Side-chain substitutions in a nanobody against ribosomal protein bL21

The target was large ribosomal subunit protein bL21 from the FCB group of bacteria.

Target sequence: MYAIVEIAGQQFKVEKDQNLFVHRLNAHNEGESLSFDKVLLVDNGGNVKVGTPTVEGAKVTATVLEHLKGDKVIVFKKKRRKGYQKQNGHRQQFTKIKIDGITA

Starting nanobody, numbered sequentially rather than by an antibody scheme: QVQLQESGGGLVQAGGSLRLSCAVSGIDGGIELDYWYRQAPGKQRELVAIIFASGSIIYADSAKGRFTISRDNTKNTVYLQMDNLKPEDTAVYYCNALIGVIVYWGQGTQVTVSS

Structure prediction before any mutation:
């Protein structure tokens, strides 16, 4: 059983017990339980429910595991002149979540 | 870097046809499924059609009998043939592709159906 769910503006295929990296969920602390109701599709062993725009009554529950930063995008030192600074490291911010379940 | 490019939108009279295309580039691996959704001004997004890597297809009720989704795996391109268009089909159409666990989307292509 899997679902396609929108989390933090991006859509994911999710399954129970999956760990997933999503864009940082700034409003939520580590250990917090979350519920996502923007479920676009649920596939239960070939029985597909399709949202119009979302699957009514469907929810994806998850737990925040940690907030973290991804790999730094290398920004070249722009010029030999000392007026150029490498910006504060450009690191995409992520939240690792565990998918606790899919209710459909 | 994964990119999706929609094309084929435009202005058409009611009863007419359009074919949308969605070219997927920058992938290293297979596309697990593709789908089209649309959004009219002031409305929520609406799923239109899904095509799975297996070849299985699902249509929304609003699209059944009028729209046909297809895929060319050699070009990583998904098509939406839209026939017997109605003014209520007016929307921005977005292509989506599931690659790994992430769904990628394009910028959309405008379809306008005049009465």
């Amino acid at each position: 059983m899997y679902a396609i769910v929108e989390i933090a503006g991006q859509q994911f295929k999710v399954e129970k017990d999956q760990n997933l990296f999503v864009h940082r969920l700034n409003a939520h602390n580590e250990g917090e339980s979350l519920s996502f109701d923007k479920v676009l599709l649920v596939d239960n062993g070939g029985n597909v429910k399709v949202g119009t725009p979302t699957v009514e009554g469907a929810k994806v529950t998850a737990t925040v595991l940690e907030h973290l930063k991804g790999d730094k995008v290398i920004v070249f030192k722009k010029k030999r002149r000392k007026g150029y600074q490498k910006q504060n490291g450009h690191r995409q911010q992520f939240t690792k979540i565990k998918i606790d379940g899919i209710t459909a | 870097q994964v990119q999706l490019q929609e094309s084929g939108g435009g202005l058409v009279q009611a009863g007419g046809s359009l074919r949308l295309s969605c070219a997927v580039s920058g992938i290293d691996g297979g596309i697990e499924l593709d789908y089209w959704y649309r959004q009219a001004p002031g409305k929520q997004r609406e799923l239109v059609a899904i095509i799975f890597a297996s070849g299985s297809i699902i249509y929304a009720d609003s699209a059944k009998g009028r729209f046909t989704i297809s895929r060319d795996n050699t070009k990583n391109t998904v098509y939406l043939q839209m026939d017997n268009l109605k003014p209520e089909d007016t929307a921005v159409y977005y292509c989506n592709a599931l690659i790994g666990v992430i769904v990628y989307w394009g910028q959309g292509t405008q379809v306008t159906v005049s009465s």

All structures and binding effects here came from computation, with none measured experimentally.

The first candidate had tryptophan in place of Phe52, a residue in the binder's CDR2 that only grazed the target's Tyr2. It scored far above the starting design and became the current lead. Trp52 hydrogen-bonded to Tyr2 and lay against the target's Leu41 and Val48. The larger indole ring probably reached hydrophobic surface that phenylalanine had left uncovered, while supplying an NH donor that phenylalanine lacks.

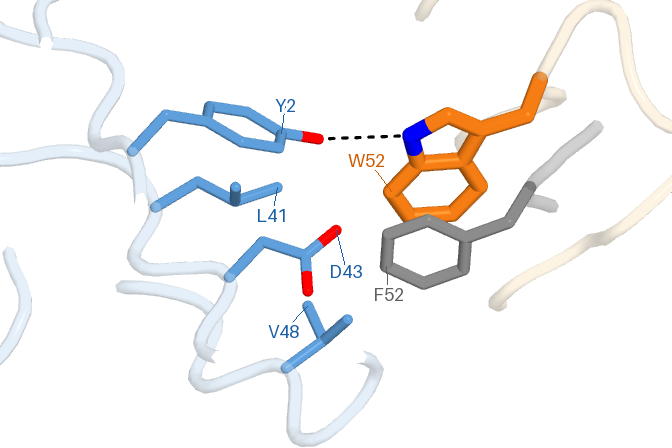
Tryptophan in place of Phe52 near target Tyr2, Leu41, Asp43 and Val48, with the old side chain gray, the new one orange and target residues blue. These views use one predicted model apiece and draw its polar contacts as dashes; only those that persist from model to model count as bonds in the text.

Next came threonine in place of Ile58, also in CDR2, where the isoleucine rested on the target's Val48 and Val50. Predicted affinity was much lower than for the current lead. Thr58 made only marginal contact with Val50, and Trp52 lost its packing against Leu41. Threonine is branched like isoleucine but shorter and more polar, so it likely covered the valines poorly and left the neighbouring tryptophan less well supported.

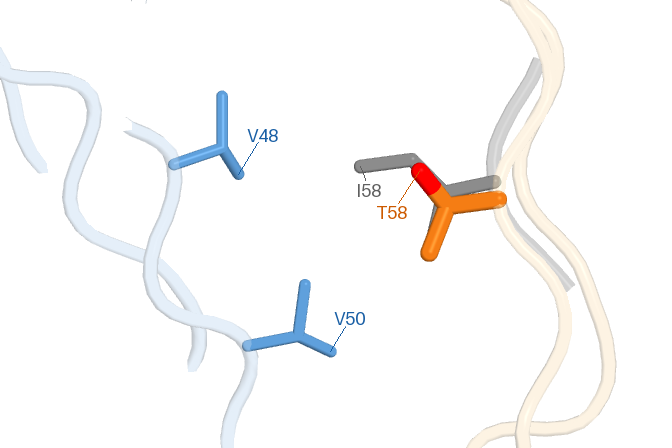
Threonine in place of Ile58, shown with target Val48 and Val50.

Another candidate put aspartate in place of Ile58, again replacing the side chain that covered those valines. The modelled interaction got much weaker, and no reliable bound arrangement emerged. Burying a carboxylate against nonpolar groups is costly, and both results suggested that this position needed a substantial hydrophobic side chain. Ile58 stayed.

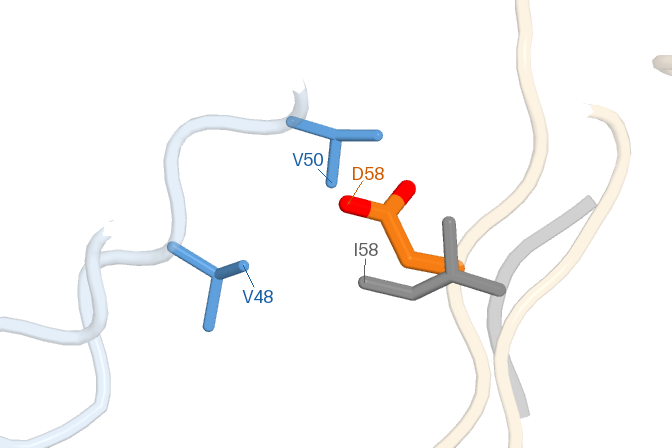
Aspartate in place of Ile58, shown with target Val48 and Val50.

In CDR3, serine was tried in place of Val101, whose backbone hydrogen-bonded to the backbone of the target's Lys13. The predicted effect was strongly negative, and the substitution was dropped. Ser101 kept that bond, so the contacts did not explain the loss. One possibility is that valine, which branches at its beta carbon and favors an extended backbone, held this stretch in a better shape for pairing with the target strand.

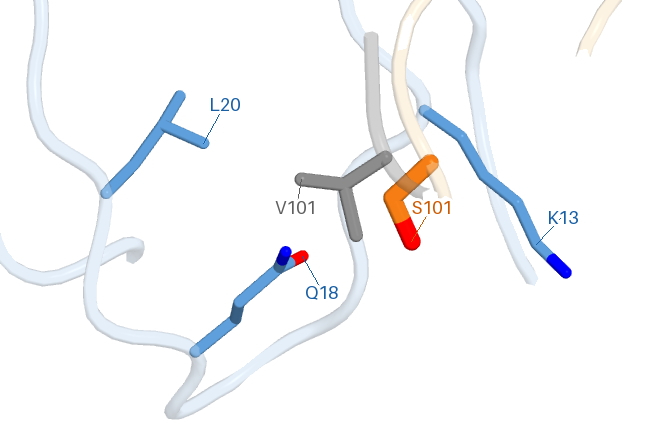
Serine in place of Val101, with target Lys13, Gln18 and Leu20.

Serine in place of Gly29 changed a CDR1 position that had no consistent contact with the target. This candidate scored about level with the current lead and was not kept. Ser29 found no lasting partner either, which suggested that a small side chain here lay outside the interface and was easily accommodated.

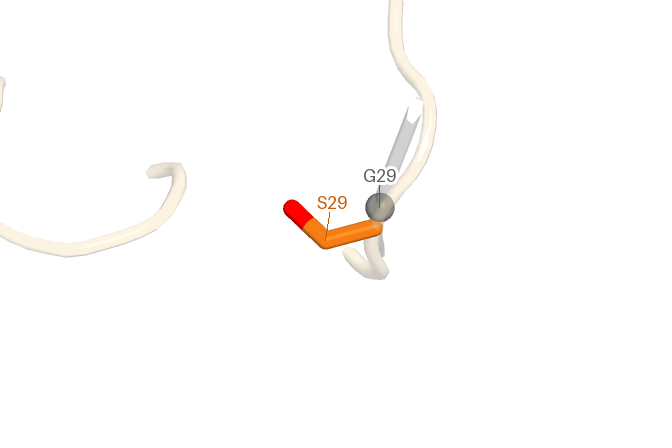
Serine in place of Gly29, with no target residue near enough to draw.

Back in CDR2, lysine went in place of Ser56, which likewise had no stable contact with the target. Predicted affinity was higher, and this candidate became the current lead, carrying both Trp52 and Lys56. The lysine formed a hydrogen bond to the backbone of Gly46, in a target loop. Its long, flexible side chain probably spanned a gap that serine could not, bringing an amino group within reach of a backbone carbonyl.

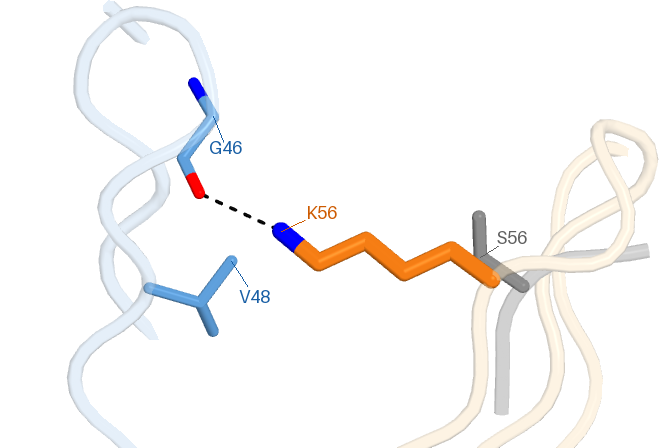
Lysine in place of Ser56, alongside target Gly46 and Val48.

The following candidate had leucine in place of Ile102, a CDR3 residue that leaned on the target's Phe12. The modelled interaction was essentially unchanged, so isoleucine was retained. Leu102 still met Phe12 and also touched the target's Gln10. Either isomer apparently supplied enough nonpolar surface for the aromatic ring, and the added contact brought no evident benefit.

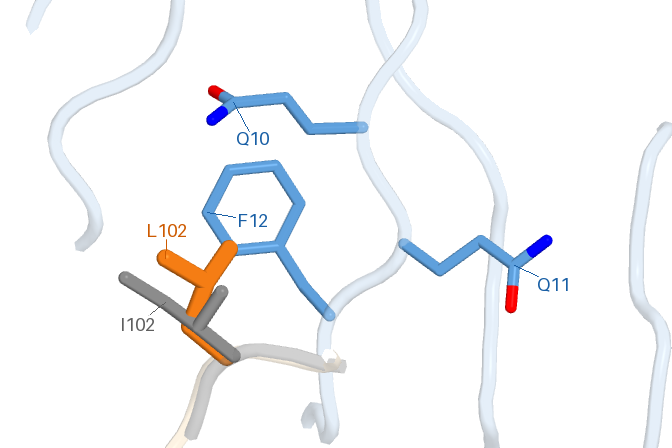
Leucine in place of Ile102, with target Gln10, Gln11 and Phe12.

Glutamate was then tested in place of Leu98, which sat in CDR3 against the target's Lys13. It scored far below the current lead and was discarded. The complex could not be modelled with confidence, so there were no new contacts to interpret. An acid near a lysine can look attractive, but much of a lysine side chain is hydrocarbon, and leucine may have provided a close nonpolar fit that glutamate could not reproduce. The binder's Glu32 also already offered Lys13 a salt bridge.

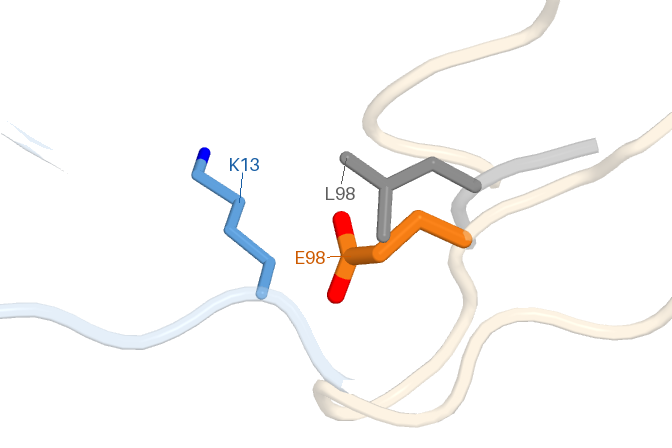
Glutamate in place of Leu98, shown with target Lys13.

A more conservative substitution at the same contact with Lys13 was isoleucine in place of Leu98. Predicted affinity was far lower here too, again without a dependable binding pose, and leucine remained. Because isoleucine matches leucine in size and is similarly hydrophobic, polarity alone could not account for both results. The position seemed to depend on leucine's shape, with its branch point one carbon farther from the backbone.

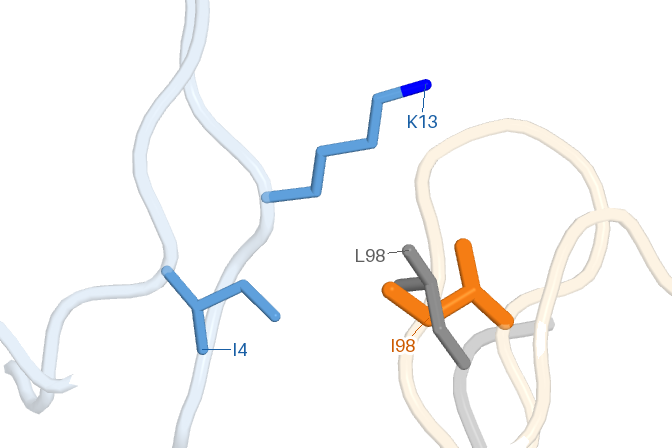
Isoleucine in place of Leu98, with target Ile4 and Lys13.

In CDR1, a candidate carried proline in place of Leu33, which had been in contact with the target's Ile4. The predicted effect was large and negative, so the current lead stood. No convincing pose was obtained. Proline removes the backbone NH, restricts backbone angles and has less reach than leucine, so it may have distorted the end of the loop, given up the contact with Ile4, or both.

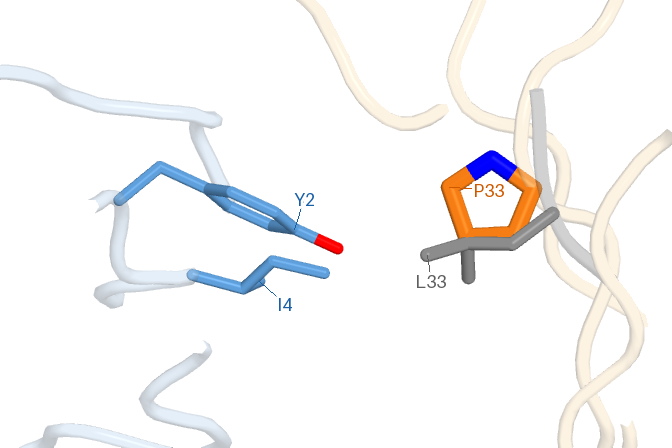
Proline in place of Leu33, with target Tyr2 and Ile4.

Nearby in CDR1, threonine went in place of Tyr35, which hydrogen-bonded to the target's Gln11. The modelled interaction got stronger, and Thr35 joined Trp52 and Lys56 in the current lead. The threonine itself made no persistent contact with the target. However, the binder's framework residue Trp105 now packed against Gln11 and hydrogen-bonded to it. Removing the bulky tyrosine plausibly made room for this arrangement, an example of how giving up a hydrogen bond can pay off when another residue takes over the partner.

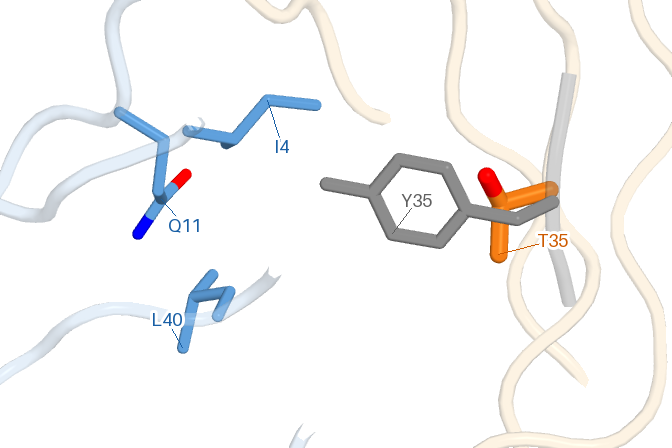
Threonine in place of Tyr35, with target Ile4, Gln11 and Leu40.

Isoleucine in place of Val101 revisited the CDR3 residue whose backbone paired with the target's Lys13. Predicted affinity was about the same as for the current lead, which kept its valine. The backbone hydrogen bond persisted with Ile101. Since serine had also preserved the bond yet fared much worse, the side chain appeared to matter in its own right, perhaps through the hydrophobicity or beta branching that valine and isoleucine share.

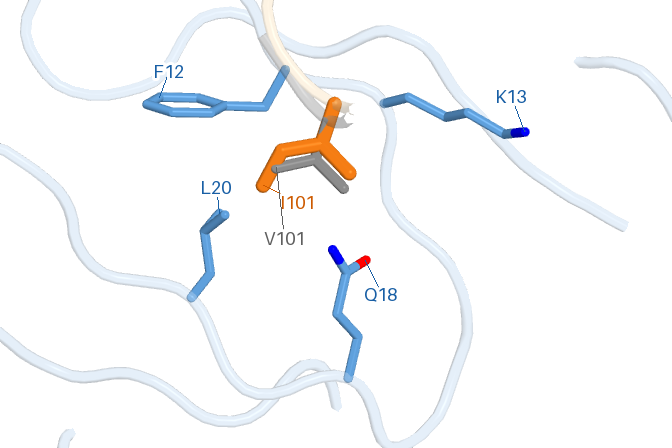
Isoleucine in place of Val101, with target Phe12, Lys13, Gln18 and Leu20.

Farther along CDR3, tyrosine was put in place of Val103. That valine both nestled against the target's Gln11 and shared a backbone hydrogen bond with it. The candidate scored well below the current lead, a large drop, and was set aside. Its placement on the target was uncertain. A likely explanation is that the aromatic ring was too bulky for a spot where the two backbones approached closely, and so disturbed their pairing.

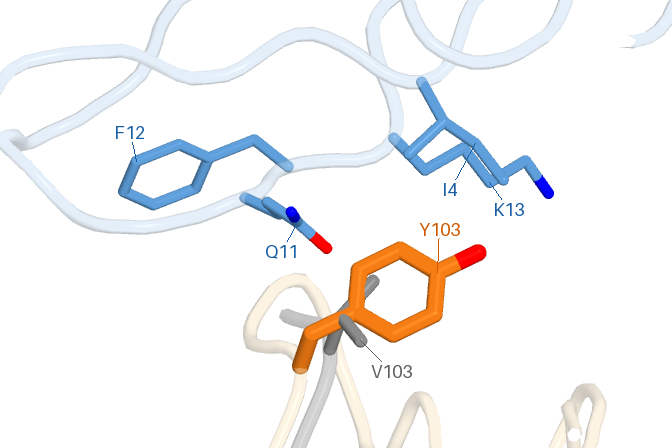
Tyrosine in place of Val103, with target Ile4, Gln11, Phe12 and Lys13.

Isoleucine in place of Leu98 then came up again, this time in the design containing Thr35, where the leucine still lay against the target's Lys13. The modelled interaction once more got far weaker, with no trustworthy pose, and Leu98 was kept. Whatever room the smaller residue at binder position 35 had created, it did not seem to relax the requirement for leucine's shape.

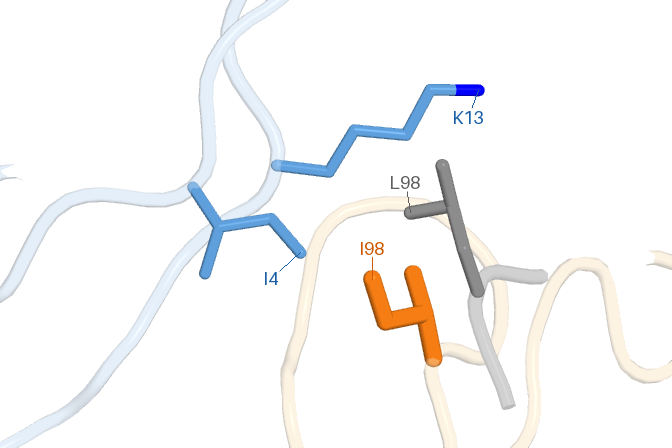
Isoleucine in place of Leu98 in the Thr35 background, with target Ile4 and Lys13.

In CDR2, phenylalanine was tried in place of the binder's Ile50, which packed against the target's Val50. The predicted effect was sharply negative, and the substitution was not carried forward. Phe50 kept the Val50 contact and also reached the target's Leu41, so the contacts alone did not account for the result. The rigid ring may have crowded a patch already occupied by the binder's Trp52 and Ile58.

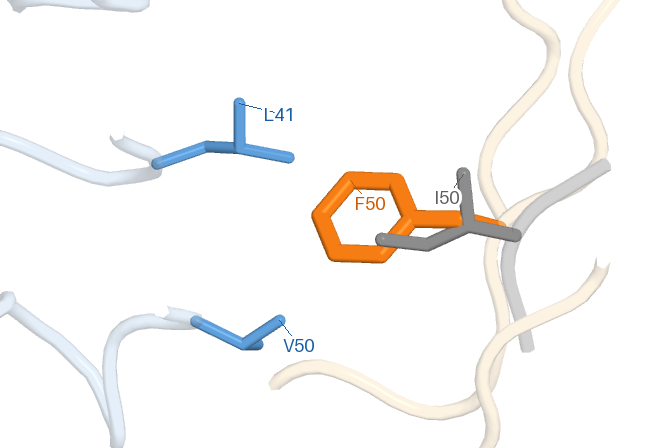
Phenylalanine in place of binder Ile50, with target Leu41 and Val50.

Glutamine in place of Gly100 added a side chain at a CDR3 position that only brushed the target's Lys13. The predicted effect was neutral, and the current lead kept its glycine. Gln100 was just as loosely associated with Lys13, suggesting that the new side chain pointed mostly into solvent.

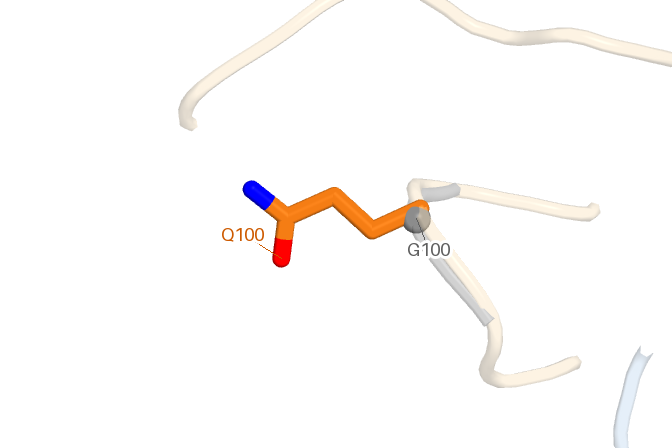
Glutamine in place of Gly100, with no target residue close enough to be shown.

The best design overall combined tryptophan in place of Phe52, lysine in place of Ser56 and threonine in place of Tyr35. Its predicted affinity was far higher than that of the starting nanobody, and its interface was modelled with confidence.

Final sequence: QVQLQESGGGLVQAGGSLRLSCAVSGIDGGIELDTWYRQAPGKQRELVAIIWASGKIIYADSAKGRFTISRDNTKNTVYLQMDNLKPEDTAVYYCNALIGVIVYWGQGTQVTVSS

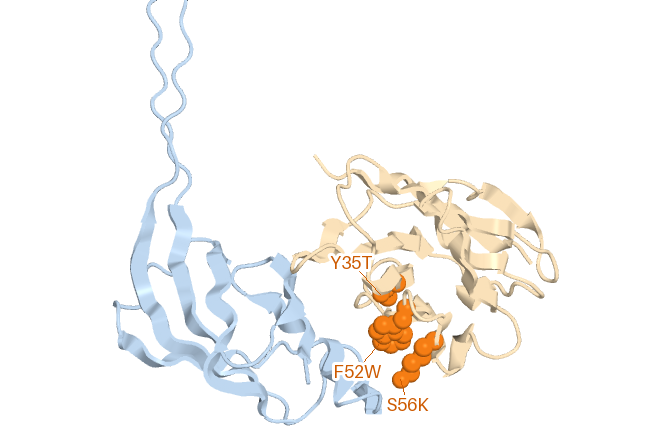
The whole final complex, with the target pale blue, the binder pale orange and the side chains that differ from the start as orange spheres.

Taken together, the predictions favored a binder that engaged two areas of bL21. One was the hydrophobic strand surface formed by the target's Leu41, Val48 and Val50, covered by the binder's Leu47, Ile50, Trp52 and Ile58. They favored a large aromatic able to hydrogen-bond to target Tyr2 at binder position 52, isoleucine at 50 and 58, and a long hydrogen-bond donor at 56 to reach the backbone of target Gly46.

The other was the target strand running from Gln11 to Lys13, which paired with the CDR3 backbone. Here the predictions favored valine or isoleucine at binder position 101, isoleucine or leucine at 102, compact valine at 103 and specifically leucine at 98, with Glu32 providing a salt bridge to target Lys13. Threonine was preferred to tyrosine at 35, apparently because it let the binder's Trp105 engage target Gln11.

The substitutions to avoid, according to the models, were short polar or acidic residues at binder position 58, serine at 101, glutamate or isoleucine at 98, proline at 33, and the aromatic rings tried at 50 and 103. Positions 29 and 100 tolerated the changes tested but offered no predicted gain.